Designing a minibinder against the repressor Rex

The target is Rex, a bacterial transcriptional repressor that senses the cell's redox state. The site is a surface of helices and loops where acidic side chains lie beside nonpolar ones.

Target sequence: MTKKYSAREISGRIISRLTLYLSILKDLERIKPEVNSVELSKKMNTTAVQVRKDLSTFGEFGVRGKGYNISALIKEIESILGIDKENEVILLGYGNVGTMIARNTDVLGKGFKVTAIFDIDPNKIGQEIPNLDIKVSDANECINYIKENKVHTVILAINSEFAQTVADELIEAGIQAILNMTDYKLELNTNTAVVNADISAKLKELNFWRINPELRGGINFD

The starting design, a helical minibinder of 63 residues: MTEEEFRRLRRALALHRRAKRNGHPPEDRRELRRHLRENGISVASLHHAYEMGEDGLAEHLAR

Backbone model:
Amino acid sequence: MTKKYSAREISGRIISRLTLYLSILKDLERIKPEVNSVELSKKMNTTAVQVRKDLSTFGEFGVRGKGYNISALIKEIESILGIDKENEVILLGYGNVGTMIARNTDVLGKGFKVTAIFDIDPNKIGQEIPNLDIKVSDANECINYIKENKVHTVILAINSEFAQTVADELIEAGIQAILNMTDYKLELNTNTAVVNADISAKLKELNFWRINPELRGGINFD
Amino acid sequence: MTEEEFRRLRRALALHRRAKRNGHPPEDRRELRRHLRENGISVASLHHAYEMGEDGLAEHLAR
């Protein structure tokens, strides 16, 4: 049964921290069975109070006075993120970015499987993907594929010129989640989740910290 | 492709260009979507036609 969460307790920042907790816990699992909030907070570059607050938002994970069972915490976080089940993803665009993703799908991590890849370019259609058992499909087949297979998630790696127009078609076809690899900022609606993979924004944030060294101080940059 | 299909595709391209110029406001997005749906034009076909350009598309039609 899904644990009910308070709306005031859930933000994008806590969800981002969950993905970081998961990464750290998977590394620790190889070494030891348990971790306390002090140790976990040091690896998160945050406070033990914040760790306890974050984890209590999603349930009771600790044994009083003992800390957290790492494997159990991993399983709970994976359930919260919905990656305890395989989520089918399609990749739209087989350019430089799309090729990088398609040839390195391990970077997507647990819980995701790329099931189809689409492009408009006749020279790319039919190309075999070395590490996948699929070929690049004609983008004209994409909407029927989404409907027939009830696909909910797209990695959008096309030319920015058509990013919004394609996104609108995808949403109309039933897509609920878009990882936007383009540099175009999609107009959001409340029924579709969009996450932008914005390298430029992250580099700008980093540059602020570079030129203001007096403001650093162990700040955790997520 | 027929002459009528070519005209419908050119209009779709014009609607796309207008939507982009205006920053993809809801009204322009709806008008483009309606035109595509009414004429059986996929966004993939529109994108491909855009990449060909009007000169390339006209040459394709003329063959």
């Amino acid at each position: 049964m899904t644990k009910k969460y308070s709306a005031r307790e859930i933000s994008g920042r806590i969800i981002s921290r969950l993905t970081l907790y998961l990464s750290i816990l998977k590394d620790l699992e190889r070494i030891k069975p348990e971790v306390n909030s002090v140790e976990l907070s040091k690896k998160m570059n945050t406070t033990a109070v914040q760790v306890r607050k974050d984890l209590s938002t999603f349930g009771e994970f600790g044994v009083r006075g003992k800390g957290y069972n790492i494997s159990a915490l991993i399983k709970e976080i994976e359930s919260i993120l919905g990656i305890d089940k395989e989520n089918e993803v399609i990749l739209l665009g087989y350019g430089n970015v799309g090729t990088m993703i398609a040839r390195n799908t391990d970077v997507l991590g647990k819980g995701f499987k790329v099931t189809a890849i689409f492009d408009i370019d006749p020279n790319k259609i039919g190309q075999e993907i070395p590490n996948l058992d699929i070929k690049v499909s004609d983008a004209n087949e994409c909407i029927n594929y989404i409907k027939e297979n009830k696909v909910h998630t797209v990695i959008l790696a096309i030319n920015s010129e058509f990013a919004q127009t394609v996104a609108d078609e995808l949403i109309e076809a039933g897509i609920q989640a878009i990882l936007n690899m383009t540099d175009y900022k999609l107009e959001l609606n409340t029924n579709t989740a969009v996450v932008n993979a914005d390298i430029s924004a992250k580099l700008k944030e980093l540059n602020f910290w570079r030129i203001n060294p007096e403001l650093r101080g162990g700040i955790n940059f997520d | 492709m027929t002459e009528e299909e070519f005209r419908r595709l050119r209009r779709a391209l014009a609607l796309h260009r207008r939507a982009k110029r205006n920053g993809h406001p809801p009204e322009d997005r709806r008008e483009l979507r309606r035109h595509l749906r009414e004429n059986g034009i996929s966004v993939a076909s529109l994108h491909h036609a855009y990449e060909m350009g009007e000169d390339g598309l006209a040459e394709h039609l003329a063959r």

All structures and binding outcomes here are computed predictions, not experimental observations. Each round changes the binder that is the running best, initially the starting design.

Round 1. Do H to Y at position 47 and E to R at position 51 strengthen or weaken the modelled complex?

Result: They are predicted to weaken it. In the binder's third helix, Y47 keeps histidine's contacts with target I120 and F162, while R51 loses a faint touch on target I120 and N159. Nearby, binder V43 loses target V166, and binder A44 loses target A139 and N140. The larger ring may unsettle these neighbours, outweighing some new packing by the second helix.

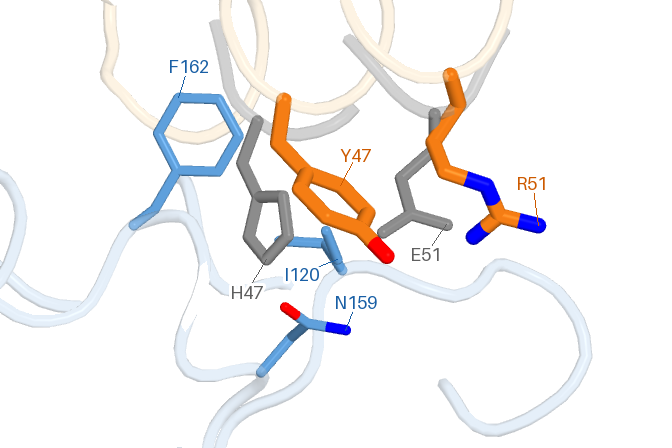
H to Y at 47 and E to R at 51, with old side chains gray, new ones orange, and target I120, N159 and F162 blue. Each close-up shows one of several predicted models, with close polar atoms joined by dashes; a bond that most other predictions lack is treated as absent in the text.

Round 2. Would H to F at position 24 and Y to H at position 50 hurt or help the binder's predicted grip?

Result: Neither; binding is expected to hold steady, and the changes are not kept. Binder F24, in a loop, rests on target Q164 and Y184 as histidine does. Binder H50 preserves tyrosine's hydrogen bond to target E161 and its contact with target F162, though binder H16 loses its own bond to that glutamate.

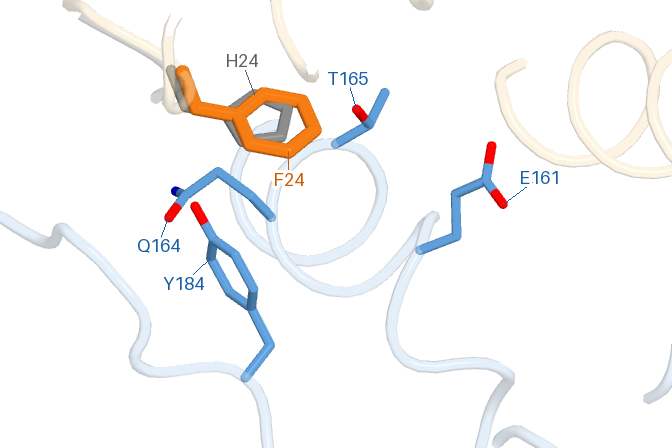
H to F at 24, with target E161, Q164, T165 and Y184.

Round 3. Tighter or looser predicted binding after R to N at position 33?

Result: Looser, by prediction. R33, in the binder's second helix, forms a salt bridge with target E172. Short, neutral asparagine only grazes target D168, so the missing charge pair is the likely cost.

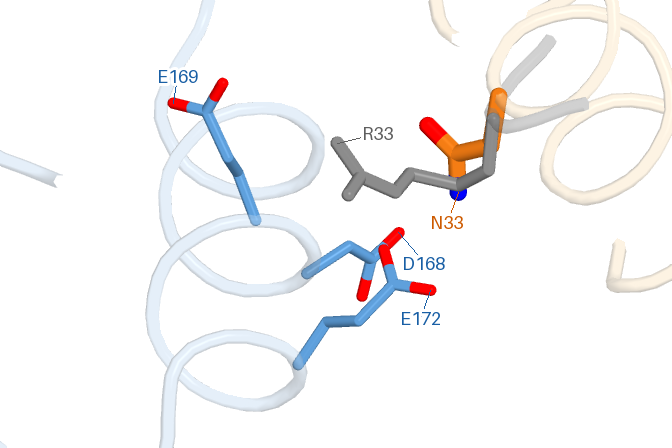
R to N at 33, with target D168, E169 and E172.

Round 4. Do A to W at position 44 and Y to L at position 50 disrupt or promote the modelled association?

Result: Predicted association is badly disrupted, and the variant cannot be placed reliably. Beforehand, binder A44 nestles against target A139 and N140, and binder Y50 hydrogen-bonds to target E161. Tryptophan may be too bulky, and leucine cannot make that bond; either could be responsible.

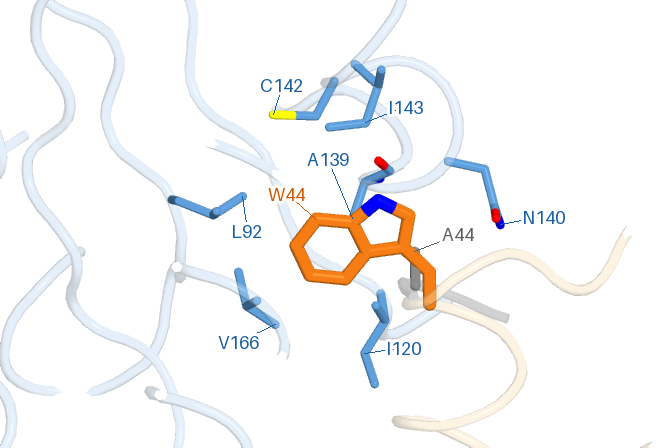
A to W at 44, with target residues including A139, N140 and V166.

Round 5. A colleague asks whether R to W at position 33 is predicted to bind more poorly or more strongly than the running best. What is your opinion?

Result: More poorly, as modelled. Binder W33 lies against target E169 but gives up the salt bridge to target E172. A large ring apparently cannot replace positive charge on this acidic stretch.

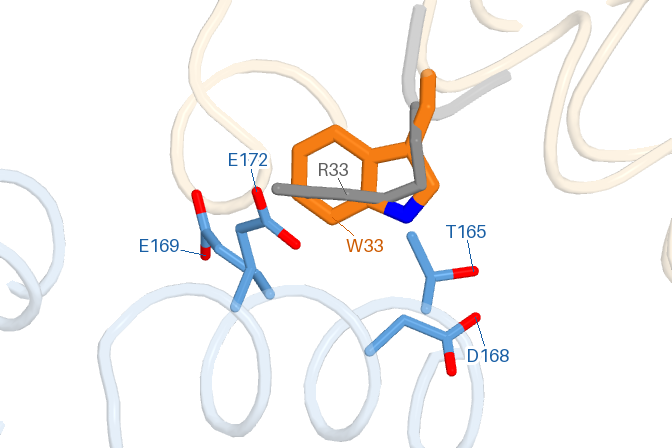
R to W at 33, with target T165, D168, E169 and E172.

Round 6. What is the predicted effect of H to V at position 16?

Result: Negative, as computed. In the binder's first helix, V16 still touches target F162 but loses histidine's hydrogen bond to target E161. Valine probably offers too little surface in exchange, even with new packing by binder V43 and H47.

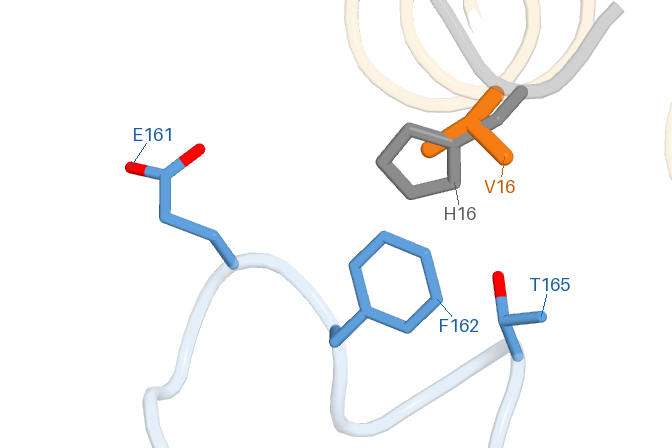
H to V at 16, with target E161, F162 and T165.

Round 7. Do A to L at position 44 and S to Y at position 45 strengthen or weaken the modelled complex?

Result: They weaken it greatly in the prediction, leaving no dependable arrangement. Both original binder residues meet target N140, alanine by packing and serine by a hydrogen bond. Enlarging them may crowd this end of the third helix.

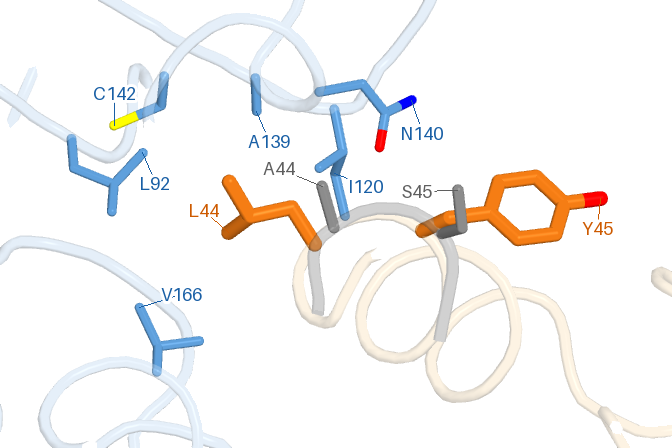
A to L at 44 and S to Y at 45, with target residues including A139 and N140.

Round 8. Would R to N at position 29 hurt or help the predicted grip?

Result: It is predicted to hurt severely, and the binder's placement becomes uncertain. Binder R29, in the second helix, lies along target Q164 and pairs with target D168. Asparagine lacks both the reach and the charge, which suggests that this arginine is an anchor.

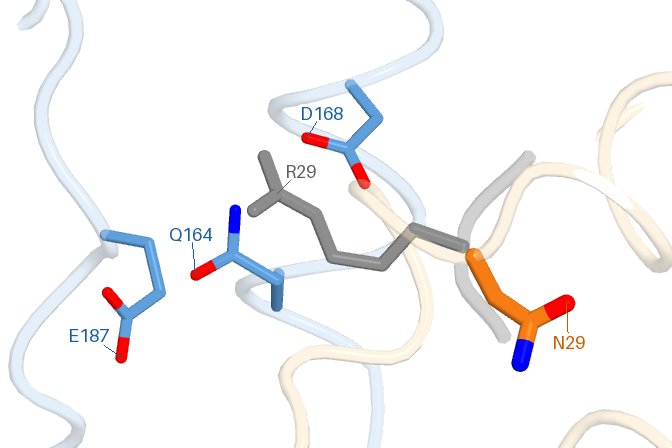
R to N at 29, laid onto the earlier design's pose, with target Q164, D168 and E187.

Round 9. Tighter or looser predicted binding after R to E at position 37 and L to F at position 46?

Result: Far looser as modelled, with no trustworthy bound structure. Binder R37 pairs with target E172, which glutamate would likely repel. Binder L46 sits against target F162, where a ring might not fit. The two effects cannot be separated.

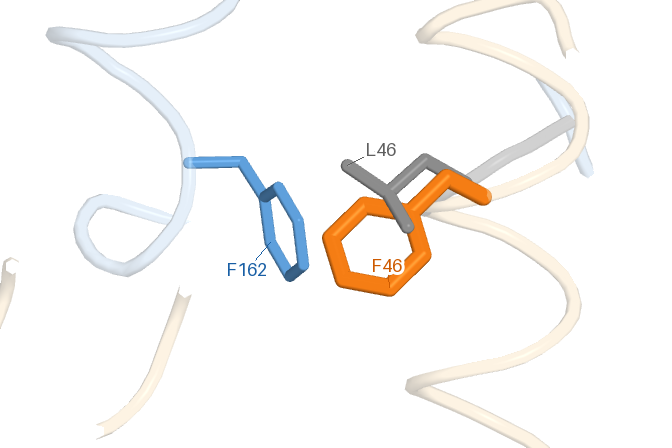
L to F at 46, with target F162.

Round 10. Do R to K at position 29 and L to V at position 32 disrupt or promote the modelled association?

Result: Predicted association is weakened. Binder K29 keeps the salt bridge to target D168 but leaves target Q164, and binder V32 loses leucine's slight touch on target T165. Charge alone may not suffice at position 29, though the valine could also contribute.

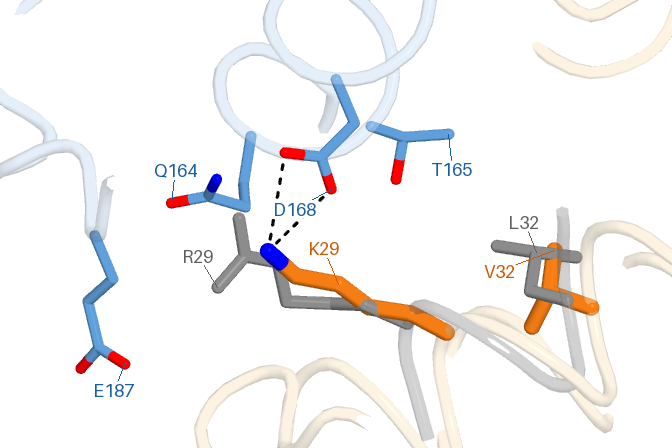
R to K at 29 and L to V at 32, with target Q164, T165, D168 and E187.

Round 11. Your colleague asks about H to G at position 24 with H to E at position 47. Do you expect poorer or stronger binding than the running best?

Result: Much poorer, by prediction, and no clear docking emerges. Glycine removes the binder ring that rests on target Q164 and Y184, while glutamate brings a charge toward the target's nonpolar I120 and F162. Both are plausible causes.

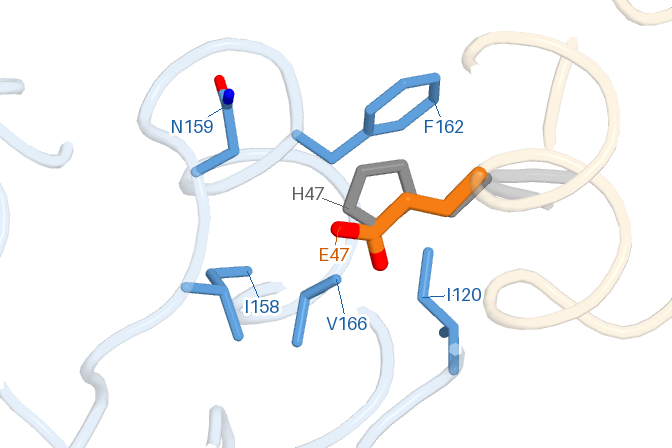
H to E at 47, with target residues including I120 and F162.

Round 12. What is the predicted effect of H to F at position 16?

Result: Positive, as computed, and this becomes the running best. Binder F16 gives up the hydrogen bond to target E161 but covers target T165 as well as F162, and binder R33 gains contact with target D168. Valine loses the same bond and fares worse, so the broad ring probably makes the difference.

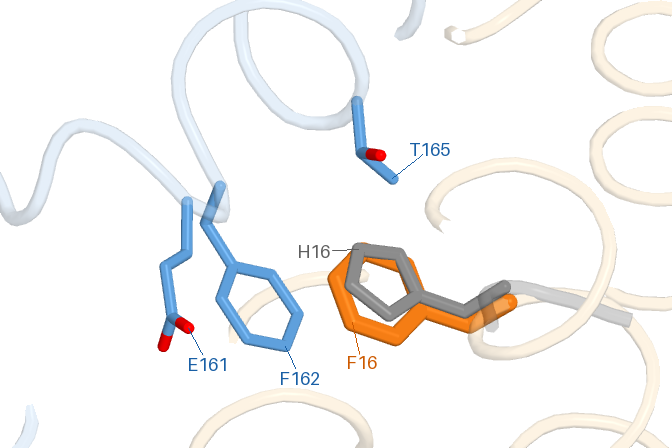
H to F at 16, with target E161, F162 and T165.

Round 13. Do K to R at position 20 and A to L at position 44 strengthen or weaken the modelled complex?

Result: They are predicted to weaken it sharply, leaving its geometry unresolved. Binder K20 forms a salt bridge with target E161, which arginine could in principle preserve. Suspicion therefore falls on leucine crowding target A139 and N140, though that change is not isolated.

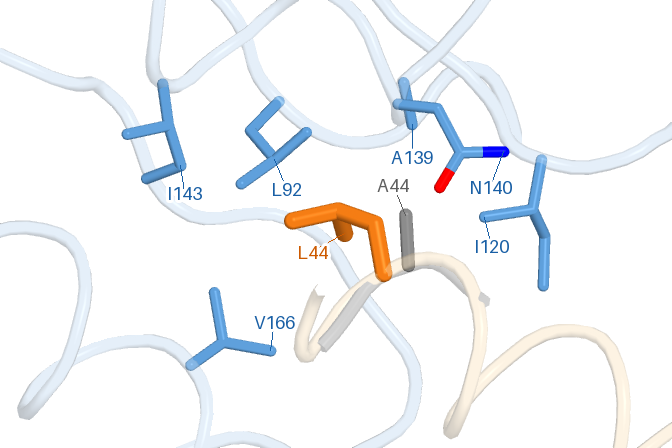
A to L at 44, with target residues including A139, N140 and V166.

Round 14. Would H to F at position 47 hurt or help the predicted grip?

Result: It is expected to hurt. Binder F47 still meets target I120 and F162, but binder V43 and A44 lose the same contacts as in round 1. The repetition suggests that a ring larger than histidine shifts the start of this helix.

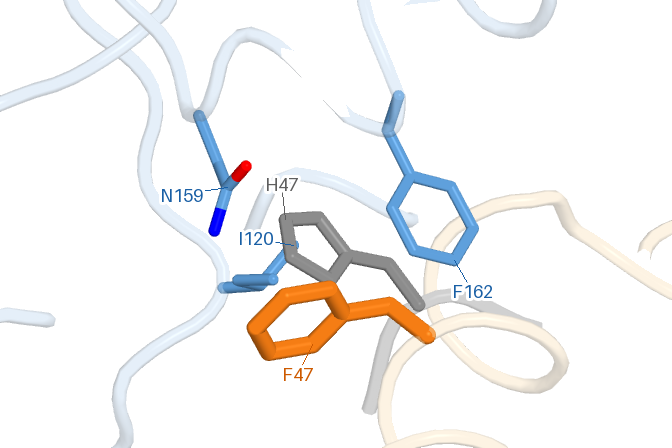
H to F at 47, with target I120, N159 and F162.

Round 15. Tighter or looser predicted binding after S to N at position 45 and M to F at position 52?

Result: Tighter, by prediction, and both changes join the running best. Binder N45 loses serine's hydrogen bond to target N140. Binder F52, replacing a methionine with no stable contact, settles on the target loop at I120, D121 and P122. Binder H48 and E51 add hydrogen bonds to the target's I120 backbone and N159, respectively. This wider footprint may explain the gain, but neither change is tested alone.

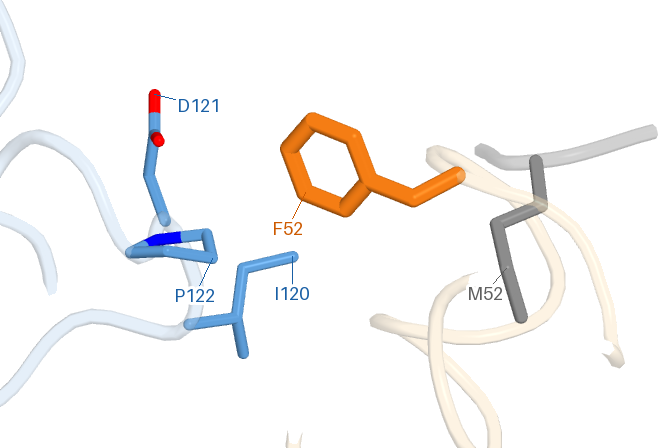
M to F at 52, with target I120, D121 and P122.

Round 16. Does F to Y at position 52 disrupt or promote the modelled association?

Result: Neither; predicted association is about the same, and the binder keeps F52. Tyrosine retains target P122 but loses I120 and D121. The contacts do not explain why this costs so little.

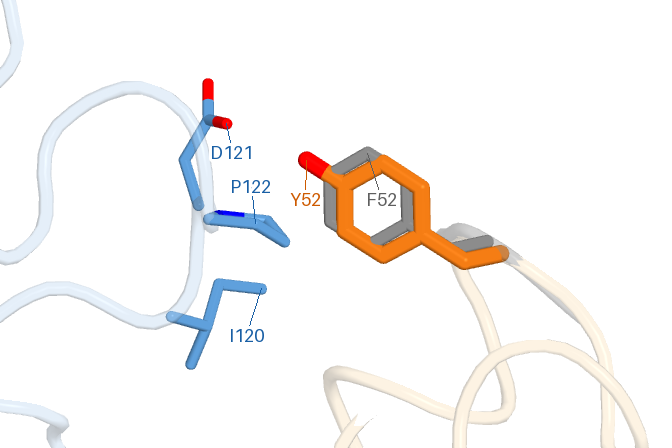
F to Y at 52, with target I120, D121 and P122.

The overall best is the round 15 design, carrying H to F at position 16, S to N at position 45 and M to F at position 52. It is predicted to bind far better than the start, with a confidently modelled interface.

Its sequence: MTEEEFRRLRRALALFRRAKRNGHPPEDRRELRRHLRENGISVANLHHAYEFGEDGLAEHLAR

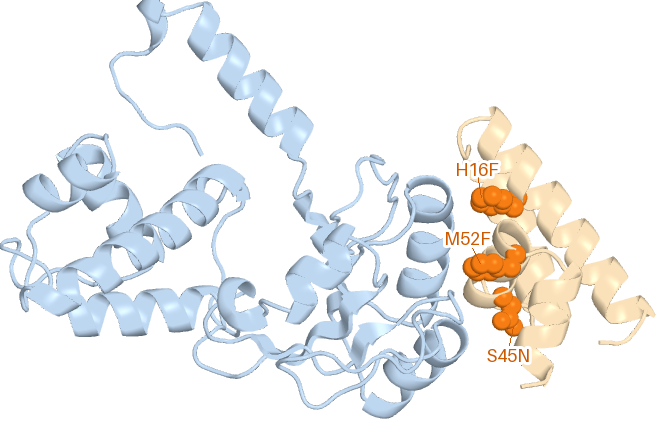
The final complex, with the target pale blue, the binder pale orange and the side chains that differ from the start as orange spheres.

Against this target, the predictions favor nonpolar packing flanked by positive charge. Binder F16, L46, H47 and Y50 surround target F162, with phenylalanine preferred at 16 and histidine at 47. Binder R29, R33 and R37 pair with target D168, E172 and E187, and binder K20 with target E161; single changes support arginine at 29 and 33. Binder V43 and a small A44 seat the third helix, while rings at binder positions 24 and 52 cover target loops and appear to tolerate similar substitutes.

The predictions disfavor removing the positive charge at binder position 29 or 33, valine at 16, and larger rings at 47. Bulk at 44 and acidic residues at 37 or 47 also look best avoided, though that evidence comes only from paired changes.